A minibinder against a bacterial transposase

The target is a protein from Pseudomonadota, possibly a single domain, annotated as a transposase or an inactivated derivative of one. The site is a face of beta strands bearing histidines and nonpolar side chains, bordered by arginine-rich loops.

Target sequence: MARLARVVIPGHPHHVTQRGNGRARTFFEDGDYALYRDLLAANCKAADVQVWAWCLMPNHVHLILVPSDPDGLRRALARVHRSYAGAIQARRKRTGHFWILR

Starting binder, a helical protein of 93 residues: QNYVKFIFKKMAEKFGIPITEETEEYVEILEEALKNYKNISENQLQILVLEFMLNIVDLEFEDGEISEEQLKELREELEEEMKKVQDELKAEQ

In silico complex, binder last:
């Protein structure tokens, strides 16, 4: 699990990426992009993480986020990605890993 | 901001990371994100670029563009550089 060794520096911008498992699409319709954006805003606000930029591509995302504490990125992203994947997988009646394990 | 592009290109050359349309999109995103953050240090910017490069290398391995051996070597080099820059950033504080 090579990504858990990241050093988080509160108050500084961090680059975050996430990709669909096996290069699978993660966004299938316009409403999916809106759902992800809304979840990102809500959960980052709840975790006191600033969102400086996002780029939502059909099979991955790039984010520039600024946490206020060492754990905020983990808390916000876990909730966003789990909630988004759950909603999409339920609609599509799919199981298994939606996002790539990093 | 030419400085962001300069640092990105220098590090891409150093580690042999190809400049693609996706990497150019990242540079644009980073420039936009930093337009109002006037005091970013060179070390902070290097950390952001190294984080992106680690992500690229992992994705290229999953895509079959590089071997497991290449992945291991690149990650070791990038992580070593990341630790060096993180130590320098701590010393600034």
């Amino acid at each position: 699990m090579a990504r858990l060794a990241r050093v988080v520096i509160p108050g500084h911008p961090h680059h975050v990426t996430q990709r669909g498992n096996g290069r699978a699409r993660t966004f299938f319709e316009d409403g999916d992009y809106a759902l992800y954006r809304d979840l990102l805003a809500a959960n980052c606000k709840a975790a006191d993480v600033q969102v400086w930029a996002w780029c939502l591509m059909p099979n991955h995302v790039h984010l520039i986020l600024v946490p206020s504490d060492p754990d905020g990125l983990r808390r916000a992203l876990a909730r966003v990605h789990r909630s988004y994947a759950g909603a999409i997988q339920a609609r599509r009646k799919r199981t298994g890993h939606f996002w790539i394990l990093r | 901001q030419n400085y962001v592009k300069f640092i990105f290109k220098k590090m891409a050359e150093k580690f042999g990371i190809p400049i693609t349309e996706e990497t150019e999109e990242y540079v644009e995103i980073l420039e936009e994100a930093l337009k109002n953050y006037k005091n970013i240090s060179e070390n902070q910017l290097q950390i952001l670029v190294l984080e992106f490069m680690l992500n690229i290398v992992d994705l290229e391995f999953e895509d079959g563009e590089i071997s497991e051996e290449q992945l291991k070597e690149l990650r070791e080099e990038l992580e070593e550089e990341m630790k060096k820059v993180q130590d320098e950033l701590k010393a600034e504080q």

The binder lays helices 2 and 3 across the strands, while helix 4 meets the loops near the target's N-terminus. All structures and effects here are computed, by comparing predicted interfaces, and none is measured. Each variant is built on the best design so far, the current lead, and compared with it. Replacements are always in the binder.

1. F52L changes a helix 3 phenylalanine that rests on the target's His15 and His62. The prediction is essentially unchanged, so the starting design remains the current lead. Leucine reaches only His15, while the binder's Ile29 picks up His62, which may compensate for the missing ring.

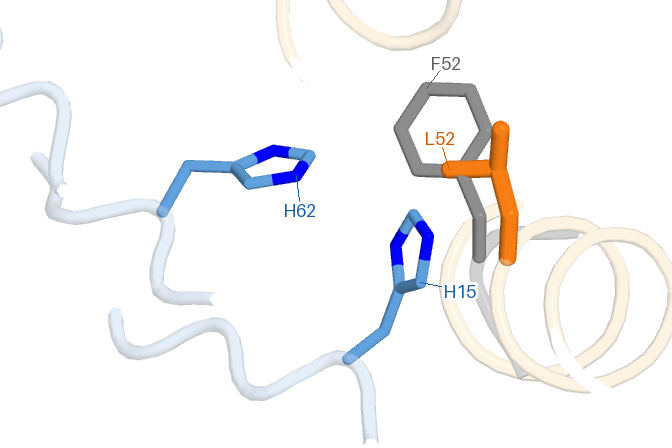
F52L beside target His15 and His62, with the old side chain gray, the new one orange and target residues blue. In every panel, a dashed line is a polar contact in that particular model; only those that persist from model to model count as bonds in the text.

2. N55Q lengthens a helix 3 asparagine that hydrogen-bonds to target Arg3 and lies against Thr17. The variant comes out level and is set aside. Glutamine gives up Arg3, bonds to Thr17 and the backbone of His15, and touches Val16. One set of polar contacts seems to be traded for another of similar worth.

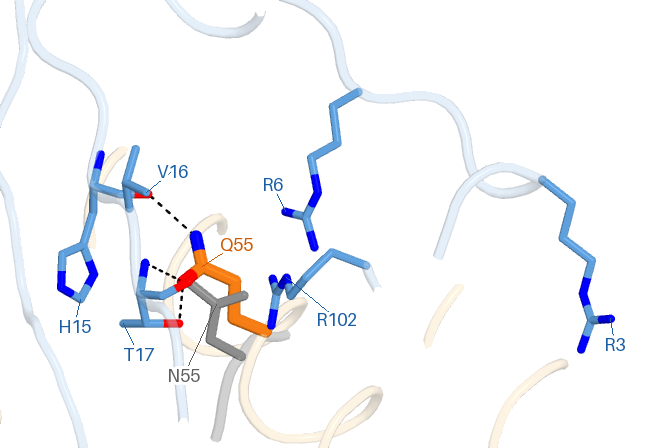
N55Q with target Arg3, His15, Val16 and Thr17.

3. E51D+R75D alters a glutamate bonded to the backbone of target His15 and a helix 4 arginine close to the like charge of target Arg3. The modelled interface is no better or worse, and neither replacement is kept. Asp51 merely touches Ala5, Asp75 has no lasting partner, and the binder's Asp58 gains a salt bridge to target Arg102. Relief of repulsion might offset the lost hydrogen bond, but the effects cannot be separated.

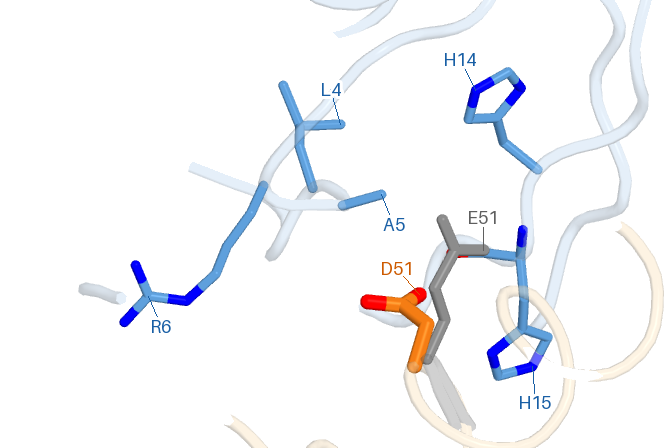
E51D with target Ala5, His14 and His15.

4. A33Y+Y37F changes a helix 2 alanine against target Trp52 and Ile64, and a loop tyrosine against Pro13 and Trp52. The pair is expected to hurt and is dropped. The model cannot place this binder reliably, so there are no new contacts to read. A tyrosine may be too large for the alanine's space, though neither replacement is tested alone.

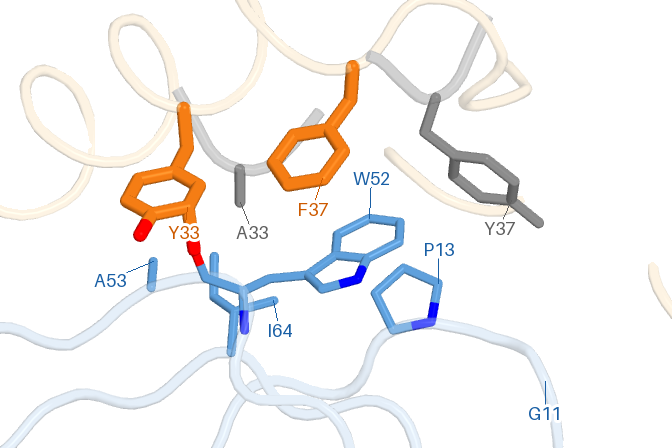
A33Y+Y37F with target Pro13, Trp52 and Ile64.

5. F52Y adds a hydroxyl to the ring that sits on target His15 and His62. The score hardly moves, and phenylalanine stays. Tyrosine keeps both contacts, suggesting that the hydroxyl is accommodated but finds nothing useful to do.

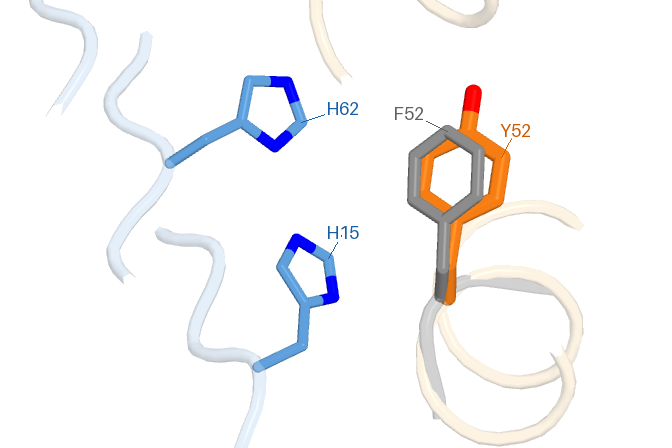
F52Y with target His15 and His62.

6. Q86M replaces a helix 4 glutamine lying against target Val7. Predicted binding stays about the same, and the current lead stands. Methionine covers both Val7 and Ile9, a natural match for a nonpolar chain. However, the binder's Leu34 leaves target Trp52 while Ile29 gains His62, so the shifts may cancel.

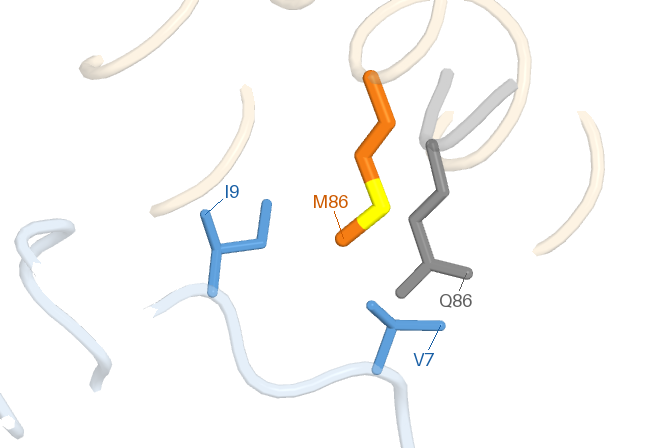
Q86M with target Val7 and Ile9.

7. E25F puts a ring in place of a helix 2 glutamate that only grazes target Met57. This ties with the current lead and is not retained. Phenylalanine settles on Met57 and the binder's Tyr26 gains target Ile64, but Leu34 again loses Trp52. The added nonpolar contact apparently brings no net benefit.

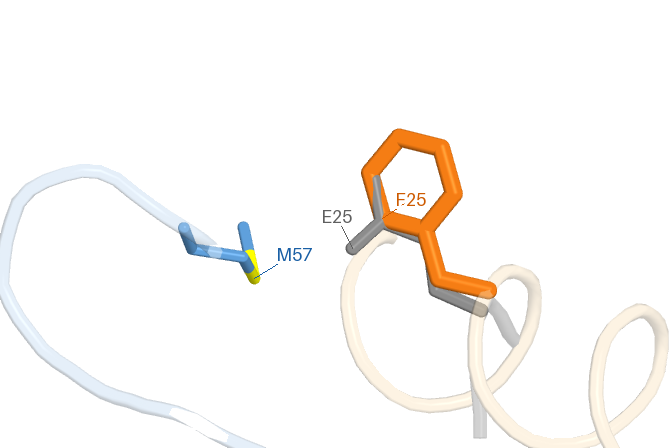
E25F with target Met57.

8. Y37R exchanges the loop tyrosine that touches target Pro13 and Trp52. The variant comes out ahead in the prediction and becomes the current lead. Arginine keeps Trp52 but releases Pro13, and the binder's Glu25 now rests on target Met57. A long, positively charged side chain can lie favorably against a tryptophan ring, which may explain the gain.

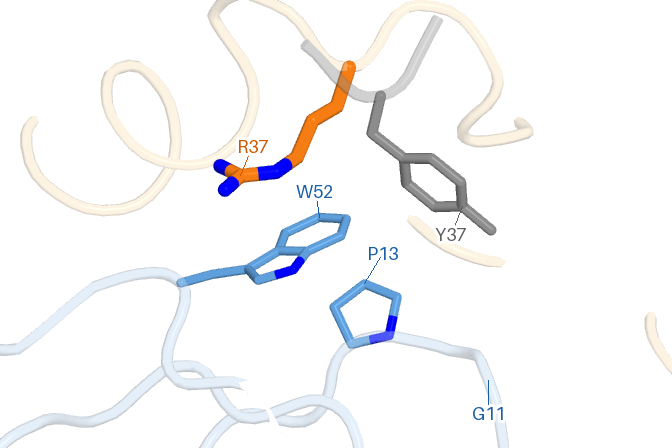
Y37R with target Pro13 and Trp52.

9. Q86K introduces a charge at the glutamine that now touches both target Val7 and Ile9. It is inferior by the score and is discarded. No dependable binding arrangement emerges. Since glutamine and methionine both serve here, the likely trouble is a positive charge on a nonpolar patch within an arginine-rich segment.

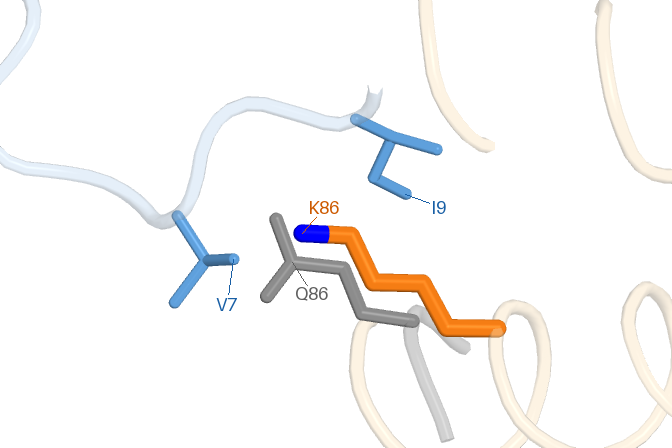
Q86K with target Val7 and Ile9.

10. Y26V+L71Y replaces a helix 2 tyrosine on target His15 and Ile64, and a helix 4 leucine on target Met1. The prediction shows no real difference, and both are left behind. Val26 moves to His62, and Tyr71 just brushes Arg3. The binder seems able to absorb this reshuffling, although the individual effects are unknown.

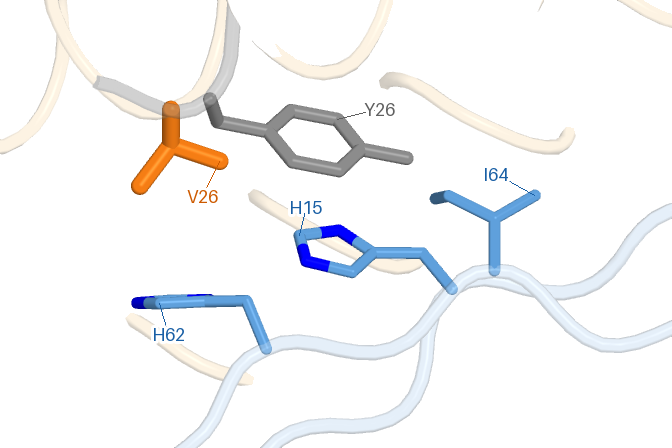
Y26V with target His15, His62 and Ile64.

11. F61L+K90I changes residues in helices 3 and 4, neither in sustained contact with the target. The modelled interface improves, and both join Y37R in the current lead. Neither new side chain makes a steady contact, so the contacts do not explain the result. An effect on the binder's own helix packing is possible, but neither replacement can be credited alone.

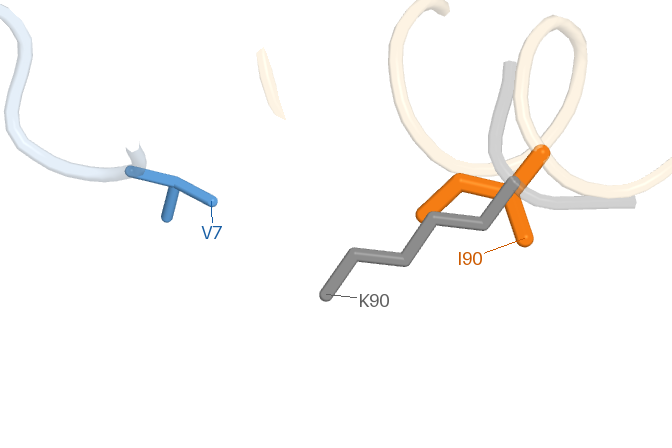
K90I with target Val7.

12. E60D shortens a helix 3 glutamate that forms a salt bridge with target Arg23. This is predicted to diminish binding, so glutamate stays. Aspartate preserves the bridge, but the binder's Asn55 loses contact with target His15. Perhaps the shorter acid reaches its partner only by shifting the helix.

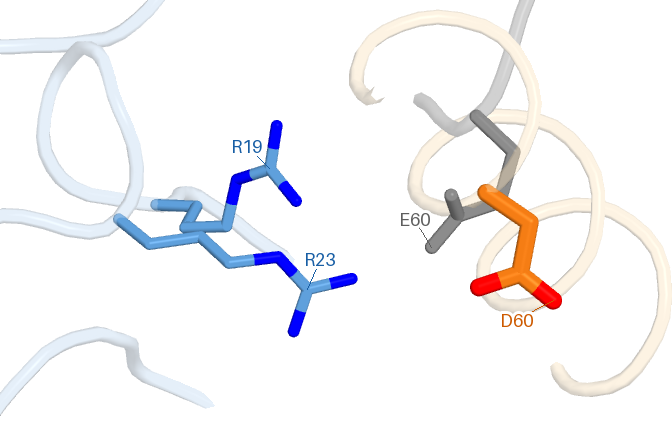
E60D with target Arg19 and Arg23.

13. E65R reverses the charge of a loop residue with no regular target partner. The variant comes out behind in the prediction and is not kept. Arginine finds no partner either, leaving the contacts uninformative. With target Arg23 in the vicinity, longer-range repulsion is a plausible cause.

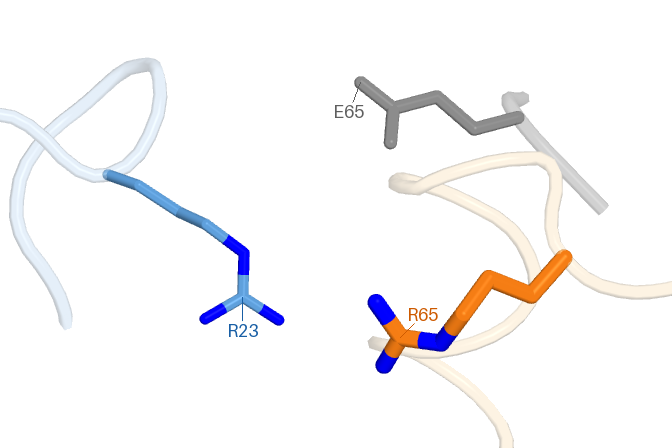
E65R with target Arg23, the old binder overlaid on the new pose.

14. Q44M replaces a helix 3 glutamine that both leans on and hydrogen-bonds to target His12. The modelled interface deteriorates, and the current lead holds. Methionine touches His12 and Pro13 but lacks the hydrogen bond. The extra nonpolar contact apparently cannot make up for that loss.

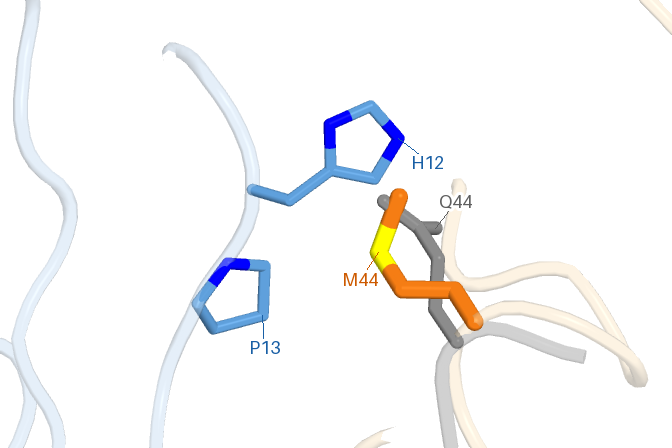
Q44M with target His12 and Pro13.

15. Q44R changes the same glutamine, the partner of target His12. It is far inferior by the score and is also dropped. Arginine lies on His12 and Pro13 and bonds to the Pro13 backbone. Both replacements at this position forfeit the bond to His12, which suggests that this particular bond matters; arginine's bulk and charge may add to the cost.

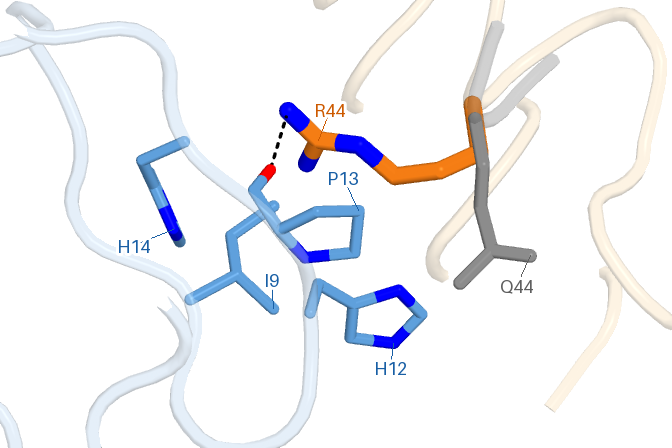
Q44R with target Ile9, His12, Pro13 and His14.

16. E79D shortens a helix 4 glutamate that lies against target Arg6 and forms a salt bridge with it. The replacement is predicted to boost binding greatly and enters the current lead. Aspartate keeps the bridge without the packing, while the binder's Ile29, over in helix 2, gains target Ala53 and Trp54. The shorter link may let the whole binder seat better on the strands.

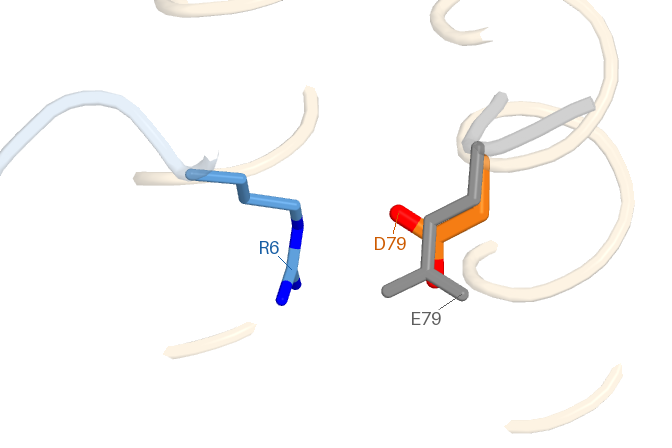
E79D with target Arg6.

17. L59S replaces a helix 3 leucine that nestles among target Arg3, Arg19 and Ile100, with its backbone bonded to Arg19. It is expected to hurt, and leucine is retained. Serine only skims Arg19 and Arg23. Despite some new contacts elsewhere, the binder's Ile29 loses Ala53 and Trp54, and its Glu60 loses a salt bridge to Arg19. Leucine probably anchors this end by packing against isoleucine and the arginines' hydrocarbon stems.

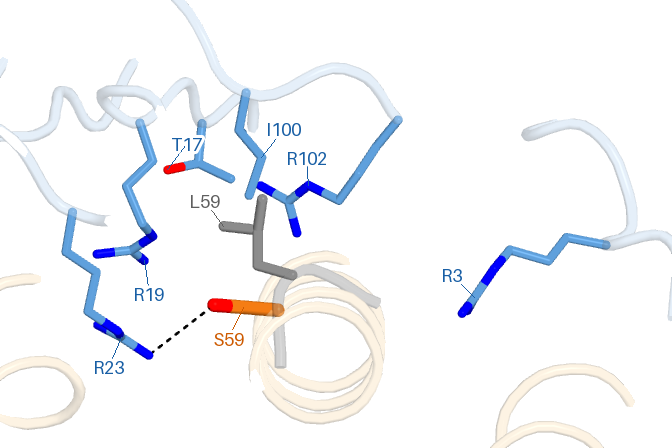
L59S with target Arg3, Arg19, Arg23 and Ile100.

18. Y26V+F52L replaces the tyrosine on target His15 and Ile64 together with the phenylalanine on His15 and His62. The variant falls far behind in the prediction and is not adopted. Val26 touches only His62 and Leu52 only His15; the binder's Ile29 loses target Ala53, and contacts shift around Glu22 and Glu25. Each replacement appeared in a neutral variant earlier, so either ring may cover for the other, although the current lead has also changed since then.

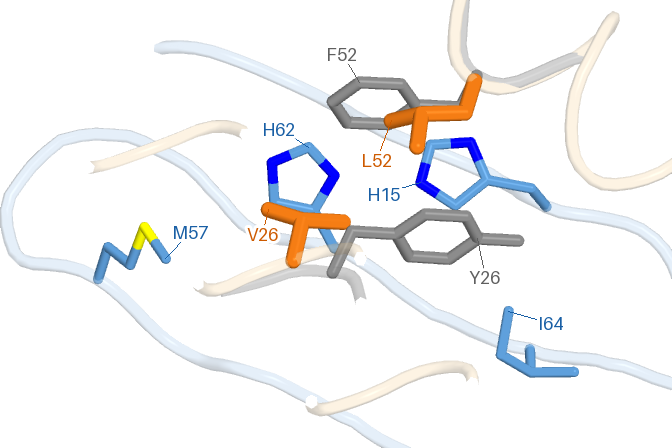
Y26V+F52L with target His15, His62 and Ile64.

The best design overall is variant 16, carrying Y37R+F61L+E79D+K90I. It comes out far ahead of the start in the prediction, with a confidently modelled interface.

Final sequence: QNYVKFIFKKMAEKFGIPITEETEEYVEILEEALKNRKNISENQLQILVLEFMLNIVDLELEDGEISEEQLKELREELDEEMKKVQDELIAEQ

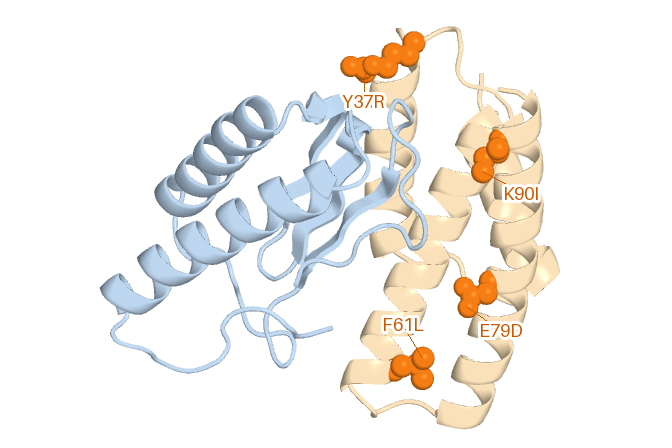
The final complex, with the target pale blue, the binder pale orange and side chains that differ from the start as orange spheres.

So what does this target want? On the strands, the predictions favor nonpolar cover: binder Tyr26 and Phe52 around target His15, His62 and Ile64, with Ile29 spanning Ala53 to Cys55. Beside target Trp52, they favor arginine at binder position 37, with Ala33 alongside. Binder Gln44 supplies a hydrogen bond to target His12, and Leu59 supplies nonpolar bulk among Arg3, Arg19 and Ile100.

Along the positively charged rim, they favor acids of suitable length: aspartate at binder position 79 for target Arg6, and glutamate at 60 for Arg19 and Arg23. Binder Asp58, Glu62 and Asp63 make further modelled salt bridges, though they are never varied. Leu61 and Ile90 are favored as a pair, for reasons the contacts leave open.

The predictions argue against positive charge at binder positions 44, 65 and 86, against giving up the His12 bond, against serine in place of Leu59, and against removing the rings at 26 and 52 together. They also disfavor A33Y+Y37F, possibly because it crowds target Trp52.